# Reviewing a minibinder for the ATP synthase delta subunit

The target was the delta (OSCP) subunit of ATP synthase from Oscillospiraceae, possibly a single domain of it.

Target sequence: MDKPVLIIAAPYDDATVKAIRDGFSKQLGRELDFEIVEDNKIIGGFIAIIDGKVYDASFSSRLYEISRQLTE

Its site comprised two helical stretches and the loops and strand nearby, and the starting design was an 85-residue helical minibinder.

Starting sequence: SSIQYEFLKKGPAEYLAFVSFTLRLLMGESEEDIIKAIKEEYKRYKKDPREAIKEKIEELKKFLKKKPVKLIKEELKILEEYLNQ

Here is the predicted structure of the unmutated complex.
Amino acid sequence: MDKPVLIIAAPYDDATVKAIRDGFSKQLGRELDFEIVEDNKIIGGFIAIIDGKVYDASFSSRLYEISRQLTE
Amino acid sequence: SSIQYEFLKKGPAEYLAFVSFTLRLLMGESEEDIIKAIKEEYKRYKKDPREAIKEKIEELKKFLKKKPVKLIKEELKILEEYLNQ
């Protein structure tokens, strides 16, 4: 079981990391301990990788999805 | 950031959807449930963006009372700045 990864832009505060962890722990029903990967190419939001699944809550990803739906 | 603000100016409904997605993840909602909720919220965001922004600001303030997280504070600042212009 690979360790969960949280990709987030610096600077970030501990409270943000805790809130993200608490949210996924509630959704998934288990304790999580993220490895933090700083990536300043992320403009907003974050990306979480948990058990091989990518939860891409980045600003660019959300904009792409909304834009795709609107052009259909 | 200033990129987020510029996008909010051009696409307030889309920015609100982004804010809703991140907030709902922090609240423990599943991606499937979030997508369903946002599809309905997006209709309201497009119909009356300024009212939707006011409502989102109150929602973010309520969250921040419990969890004063920088990620959400930044989104709140961007929305408030938009309404004050």
């Amino acid at each position: 079981m690979d360790k969960p990864v949280l990709i987030i832009a610096a600077p970030y505060d501990d409270a943000t990391v805790k809130a993200i962890r608490d949210g996924f722990s509630k959704q998934l029903g288990r304790e999580l301990d993220f490895e933090i990967v700083e990536d300043n190419k992320i403009i907003g939001g974050f990306i979480a990788i948990i058990d091989g699944k990518v939860y891409d809550a980045s600003f660019s990803s959300r904009l792409y999805e909304i834009s795709r739906q609107l052009t259909e | 950031s200033s990129i987020q603000y510029e996008f909010l100016k051009k696409g307030p409904a889309e920015y609100l959807a982004f804010v809703s997605f991140t907030l709902r993840l922090l609240m423990g909602e599943s991606e499937e449930d979030i997508i369903k909720a946002i599809k309905e919220e997006y209709k309201r965001y497009k119909k009356d963006p300024r009212e939707a922004i006011k409502e989102k600001i109150e929602e973010l303030k309520k969250f921040l009372k419990k969890k004063p997280v920088k990620l959400i504070k930044e989104e709140l600042k961007i929305l408030e700045e938009y309404l004050n212009q």

On the target, one helix presented T16, A19, I20, F24 and Q27, another presented F59, R62, L63, I66 and L70, and a loop contributed I43 to F46. All structures and binding outcomes here were computed, so they are plausible estimates rather than measurements. Each variant was compared with its parent, the best design up to that point.

## L25->H + E29->F

Binder L25 lay against target F24 and F46, while E29 made a backbone hydrogen bond to target Q27. With histidine and phenylalanine in their places, predicted binding was greatly reduced, and no reliable pose emerged. Polar histidine probably suited the aromatic patch poorly, though either replacement could have been responsible.

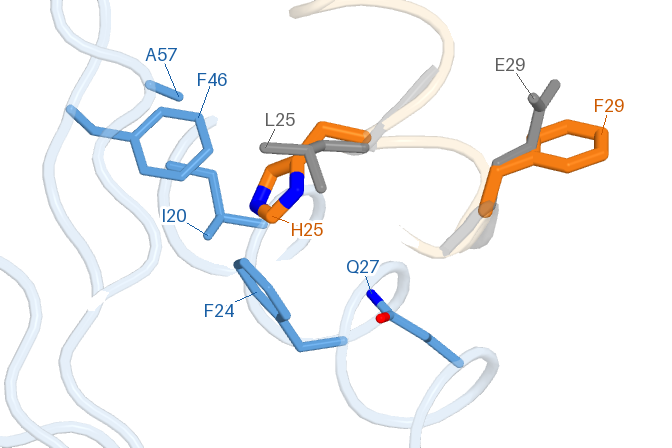
L25->H + E29->F overlaid on the parent's pose near target F24, Q27 and F46, with old side chains gray, new ones orange and target residues blue. Only one of the repeated predictions is pictured each time, with dashes for its possible hydrogen bonds; the text follows the consensus of the predictions, so the two can differ.

## F7->S + L26->E

Binder F7 touched target F59 and L63, and L26 rested on target A19, I20 and F46. Serine and glutamate here were predicted to weaken binding severely, leaving the binder's placement uncertain. Removing an aromatic ring and bringing a charge to a nonpolar surface plausibly disrupted two separate patches.

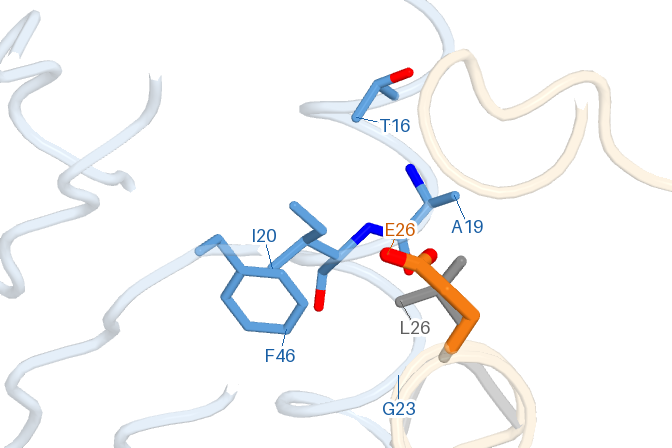
L26->E overlaid on the parent's pose near target A19, I20 and F46.

## Q4->E + K70->P

Binder Q4 hydrogen-bonded to the backbone of target I43 and touched F59. Binder K70 bonded to the backbone of target P11 and, through its own backbone, to D13 and T16. The variant was predicted to bind far worse and had no dependable pose. Proline lacks an amide hydrogen and restricts the backbone, so it may have upset that network.

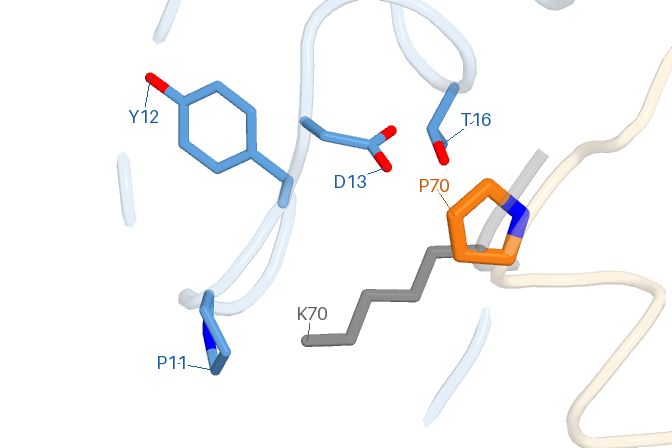
K70->P beside target P11, D13 and T16.

## E29->K + K70->L

Lysine replaced E29, the partner of target Q27, and leucine replaced K70, the partner of target P11, D13 and T16. The modelled interface deteriorated sharply. Both positions kept their own backbone bonds, and the leucine touched target P11, Y12 and D13. However, the hydrogen bond to P11 disappeared, as did one from binder M27 to target K26, and these losses may have outweighed the added packing.

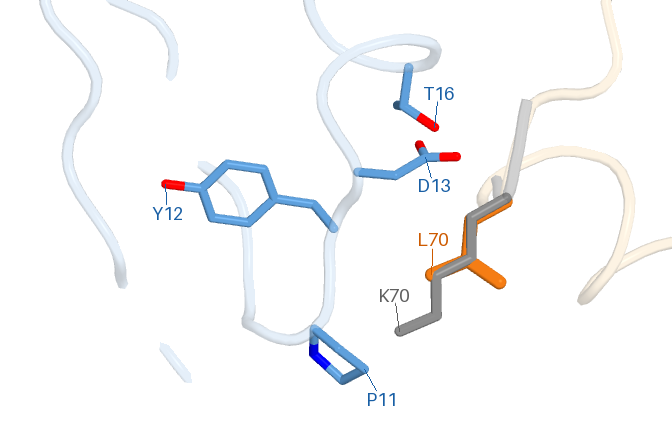
K70->L beside target P11, Y12, D13 and T16.

## F21->S + L26->F

Binder F21 sat against target A57 and R62, and L26 against target A19, I20 and F46. Shrinking the first and enlarging the second reduced predicted binding. The binder adopted a different pose, with S21 on target F59 and F26 lacking a consistent partner, suggesting that the original side chains helped set its orientation.

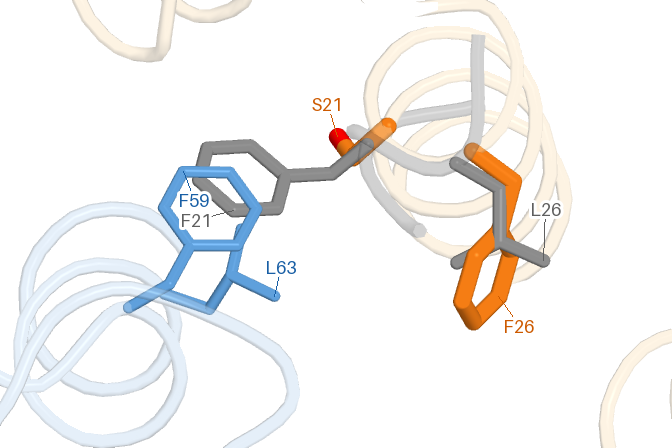
F21->S + L26->F with target F59 and L63, the parent overlaid on the variant's pose.

## V69->F + L71->F

Binder V69 contacted target A15 and T16, while L71 contacted target T16, G45 and F46 and made a backbone bond to T16. Two phenylalanines were predicted to weaken binding greatly. No convincing pose remained, perhaps because the rings were too bulky for a place where the chains approached so closely.

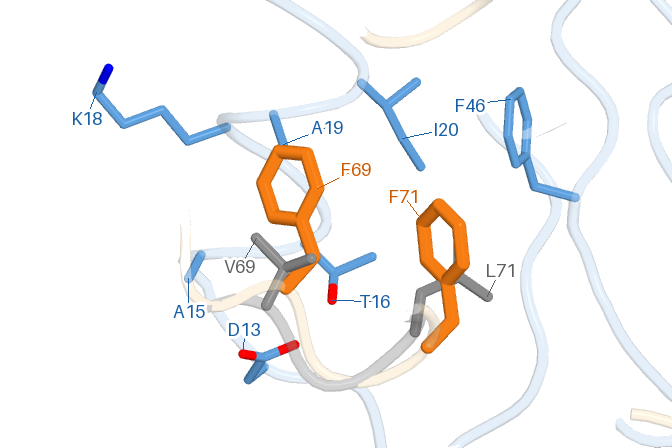
V69->F + L71->F overlaid on the parent's pose near target A15, T16 and F46.

## Q4->F + K70->E

Phenylalanine replaced Q4, beside target I43 and F59, and glutamate replaced K70, beside target P11, D13 and T16. Predicted binding fell steeply, and the binder could not be placed reliably. Glutamate may have been repelled by target D13, while the ring may have crowded the I43 loop.

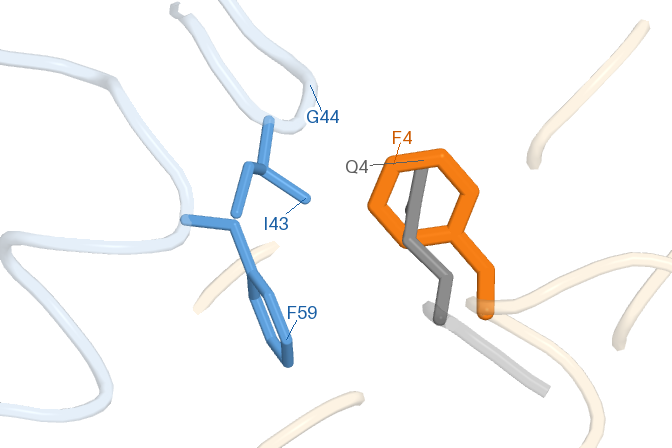
Q4->F beside target I43, G44 and F59.

## L26->F + E29->V + Y42->F

In the parent, L26 met target A19, I20 and F46, E29 bonded to target Q27, and Y42 leaned on target L70. This variant was predicted to bind much worse, with no trustworthy pose. A second setback involving F26 suggested limited room there, although neither variant tested it alone.

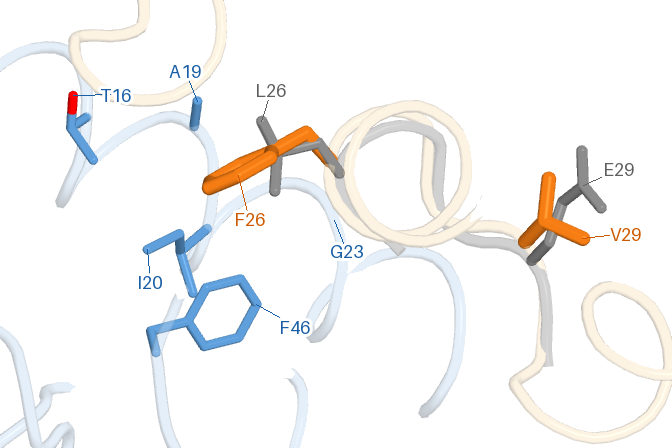
L26->F + E29->V overlaid on the parent's pose near target A19, I20 and F46.

## Q4->V + K54->E

Binder Q4 touched target F59 and bonded to the I43 backbone, whereas K54 had no consistent target contact. Predicted binding improved, and this variant became the parent. V4 retained the F59 contact without the hydrogen bond, so that bond appeared dispensable. E54 also lacked a steady partner, and the contacts did not explain the gain.

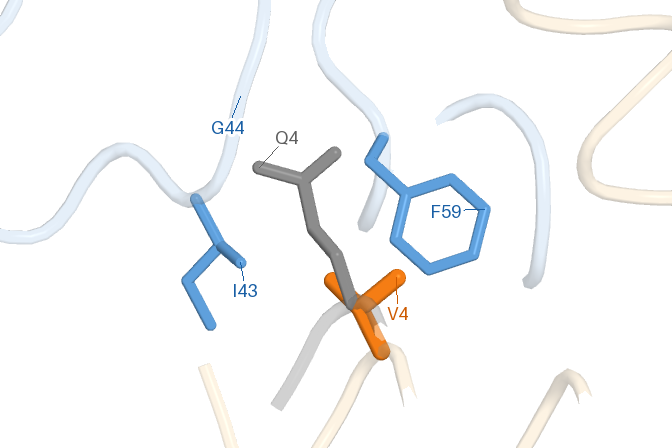
Q4->V beside target I43, G44 and F59.

## V4->A + S30->P

Binder V4 rested on target F59, and S30 on target Q27. With alanine and proline, the modelled interface deteriorated markedly. Both new residues only grazed those partners. Alanine was probably too short to cover the ring, and proline may have reshaped the binder's loop.

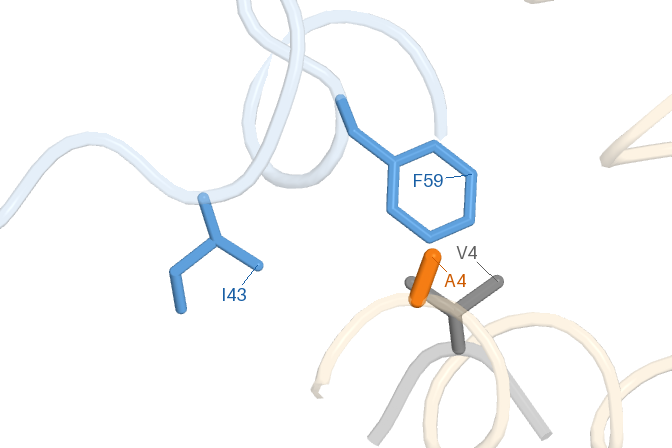
V4->A beside target I43 and F59.

## G28->L + E29->H

Binder G28 brushed target G23, K26 and Q27, next to the backbone bond from E29 to target Q27. Leucine and histidine were predicted to weaken binding substantially, and the pose became uncertain. Glycine can adopt backbone angles that are unfavorable for leucine, and this loop may have needed them.

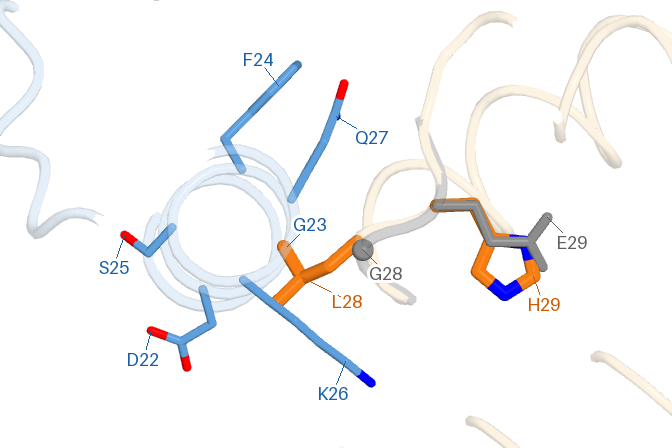
G28->L + E29->H overlaid on the parent's pose near target G23, K26 and Q27.

## V4->Q + E29->M + V69->S

Binder V4 touched target F59, E29 bonded to target Q27, and V69 lay on target A15 and T16. Predicted binding was far lower, with no reliable arrangement of the chains. Glutamine had supported a pose in the starting design, which made the two loop replacements likelier causes.

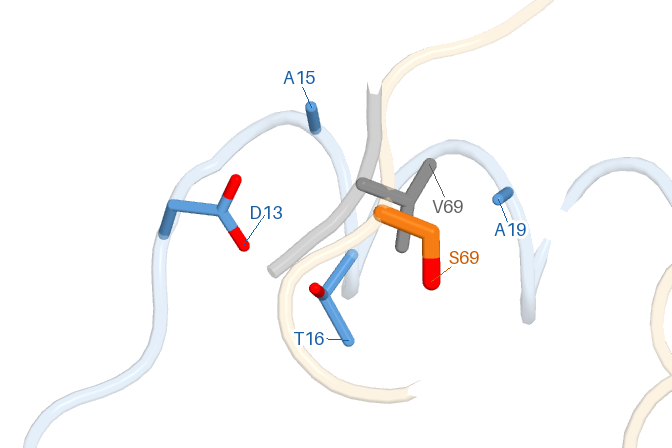
V69->S overlaid on the parent's pose near target A15, T16 and A19.

## T22->V + M27->Q

The parent's T22 only grazed target A57, and its M27 only grazed target K26. The modelled interface improved, and both replacements were carried forward. V22 lightly touched target F46 and A57, and binder Q27 made a backbone hydrogen bond to target K26, although binder L26 lost contact with F46. Either that bond or the exchange of a hydroxyl for a methyl near nonpolar residues could have helped.

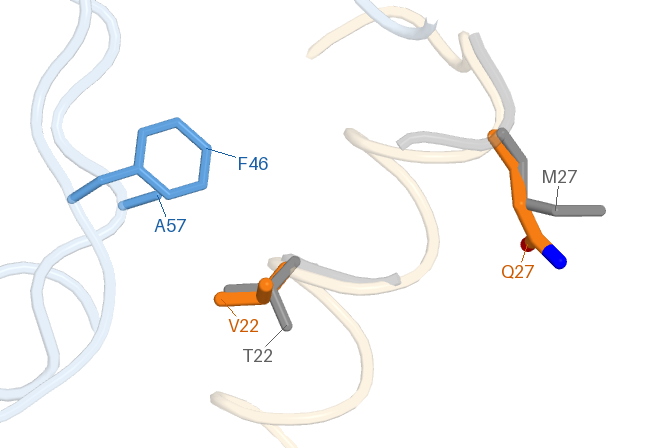
T22->V + M27->Q with target F46 and A57.

## V4->Q + E14->L + V69->A

In this parent, V4 skimmed target I43 and F59, E14 touched target L63, and V69 met target A15, T16 and A19. The three replacements together were predicted to strengthen binding and were kept.

Q4 rested on target F59, L14 spanned target L63, I66 and S67, and A69 touched target T16. Elsewhere, binder E31 gained a salt bridge to target R62, I35 reached target Q69, and L26 regained target F46. Binder F18 lost target G44 and G45, and L25 lost F46. Leucine plausibly suited the hydrophobic helix face better than glutamate, but its contribution was not isolated.

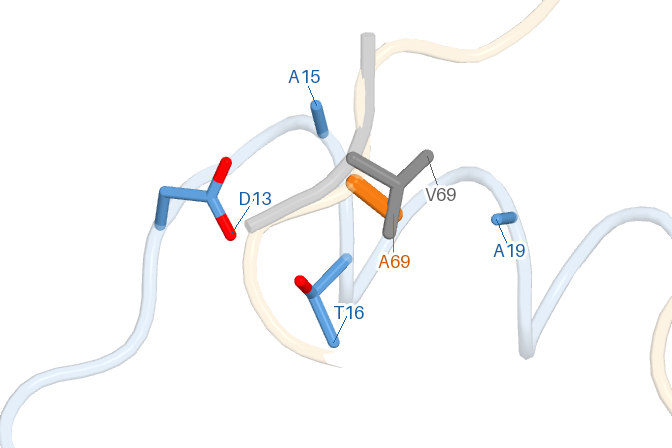
V69->A beside target A15, T16 and A19.

## F21->W + E29->P

Binder F21 contacted target A57, R62 and I66, while E29 still bonded to target Q27. The variant was predicted to bind far worse. Tryptophan kept the same partners, but proline lost the backbone bond. Binder Q4, F18 and S30 also lost their contacts with target F59, R62 and Q27, respectively, suggesting that the larger ring or stiffer loop disturbed the wider fit.

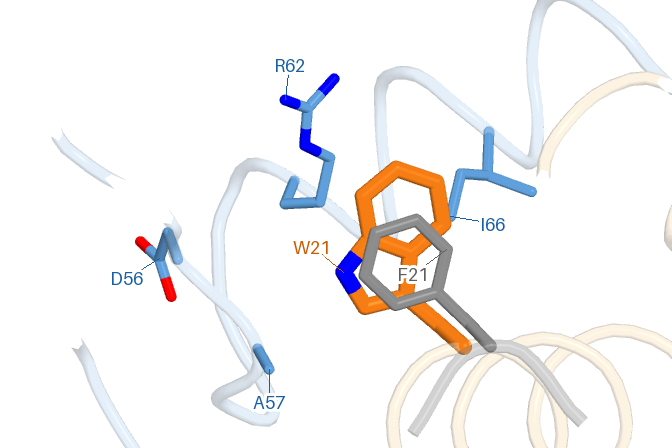
F21->W beside target A57, R62 and I66.

## I3->L + E29->L + P68->V

Binder I3 lay on target I43, E29 bonded to target Q27, and P68 brushed target D13 and A15. Predicted binding dropped heavily, and no dependable pose was found. Altered loop shapes were a possible cause, but the three effects could not be separated.

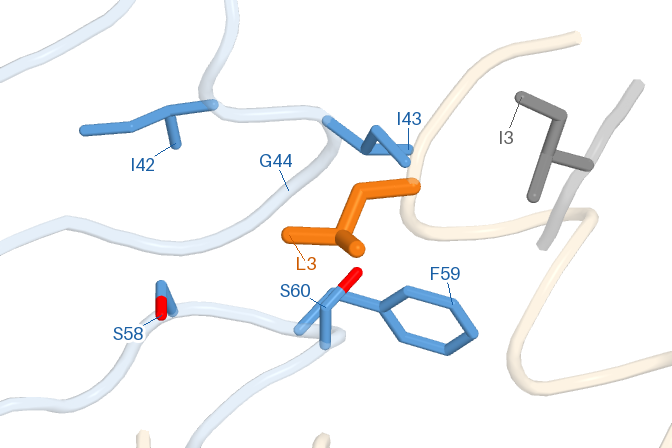
I3->L overlaid on the parent's pose near target I43 and F59.

## F7->G + L14->T + K39->E

These binder residues all faced one target helix: F7 at F59 and L63, L14 at L63, I66 and S67, and K39 at L70. The modelled interface deteriorated severely, leaving no credible pose. Glycine and threonine offered less nonpolar surface and may also have destabilized the binder's helices.

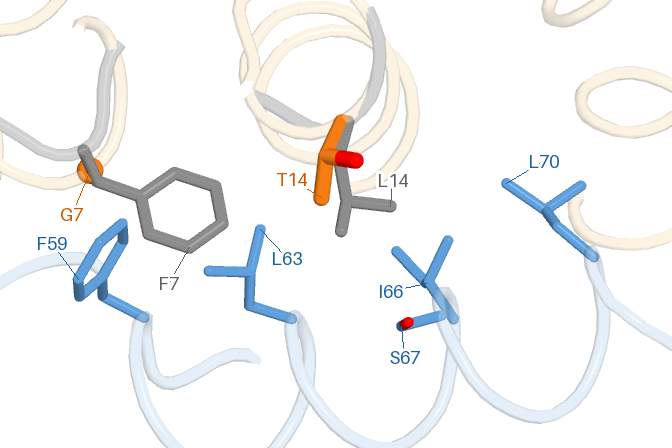
F7->G + L14->T overlaid on the parent's pose near target F59, L63 and I66.

## The final design and what the target favored

The best design came from V4->Q + E14->L + V69->A. Because position 4 had returned to glutamine, it differed from the start by E14->L + T22->V + M27->Q + K54->E + V69->A. It was predicted to bind far better than the start, with a confidently modelled interface.

Final sequence: SSIQYEFLKKGPALYLAFVSFVLRLLQGESEEDIIKAIKEEYKRYKKDPREAIEEKIEELKKFLKKKPAKLIKEELKILEEYLNQ

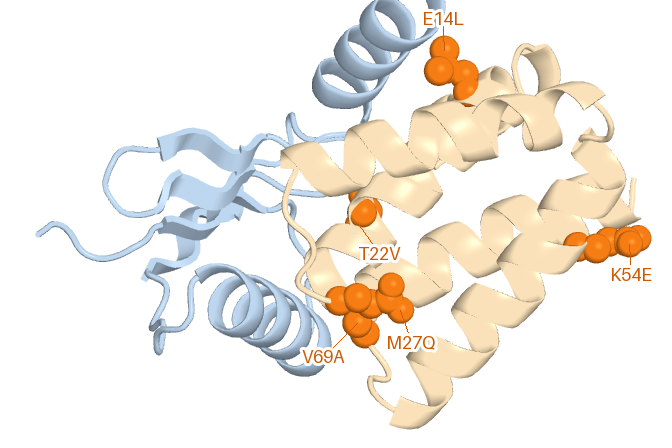
The final complex, with the target pale blue, the binder pale orange and side chains that differ from the start as orange spheres.

The predictions favored broad hydrophobic coverage, though every variant combined replacements, so individual preferences remained inferences. Binder F7, L14, Y15, F18, F21 and Y42 covered the target helix from F59 to L70, with acidic E31 pairing with target R62. Leucines at binder positions 25, 26 and 71 suited the surface around target I20, F24 and F46. Glutamine or valine was accommodated at position 4, and alanine or valine at 69.

At the edges, the predictions favored backbone hydrogen bonds from binder positions 27, 29, 70 and 71, with lysine at 70 beside target P11 and D13. They argued against shrinking the main hydrophobic residues or making them polar, adding larger rings at 21, 26, 69 or 71, and placing proline at 29, 30 or 70. Every variant that replaced binder E29 or K70 was predicted to bind far worse, making both sensible to retain.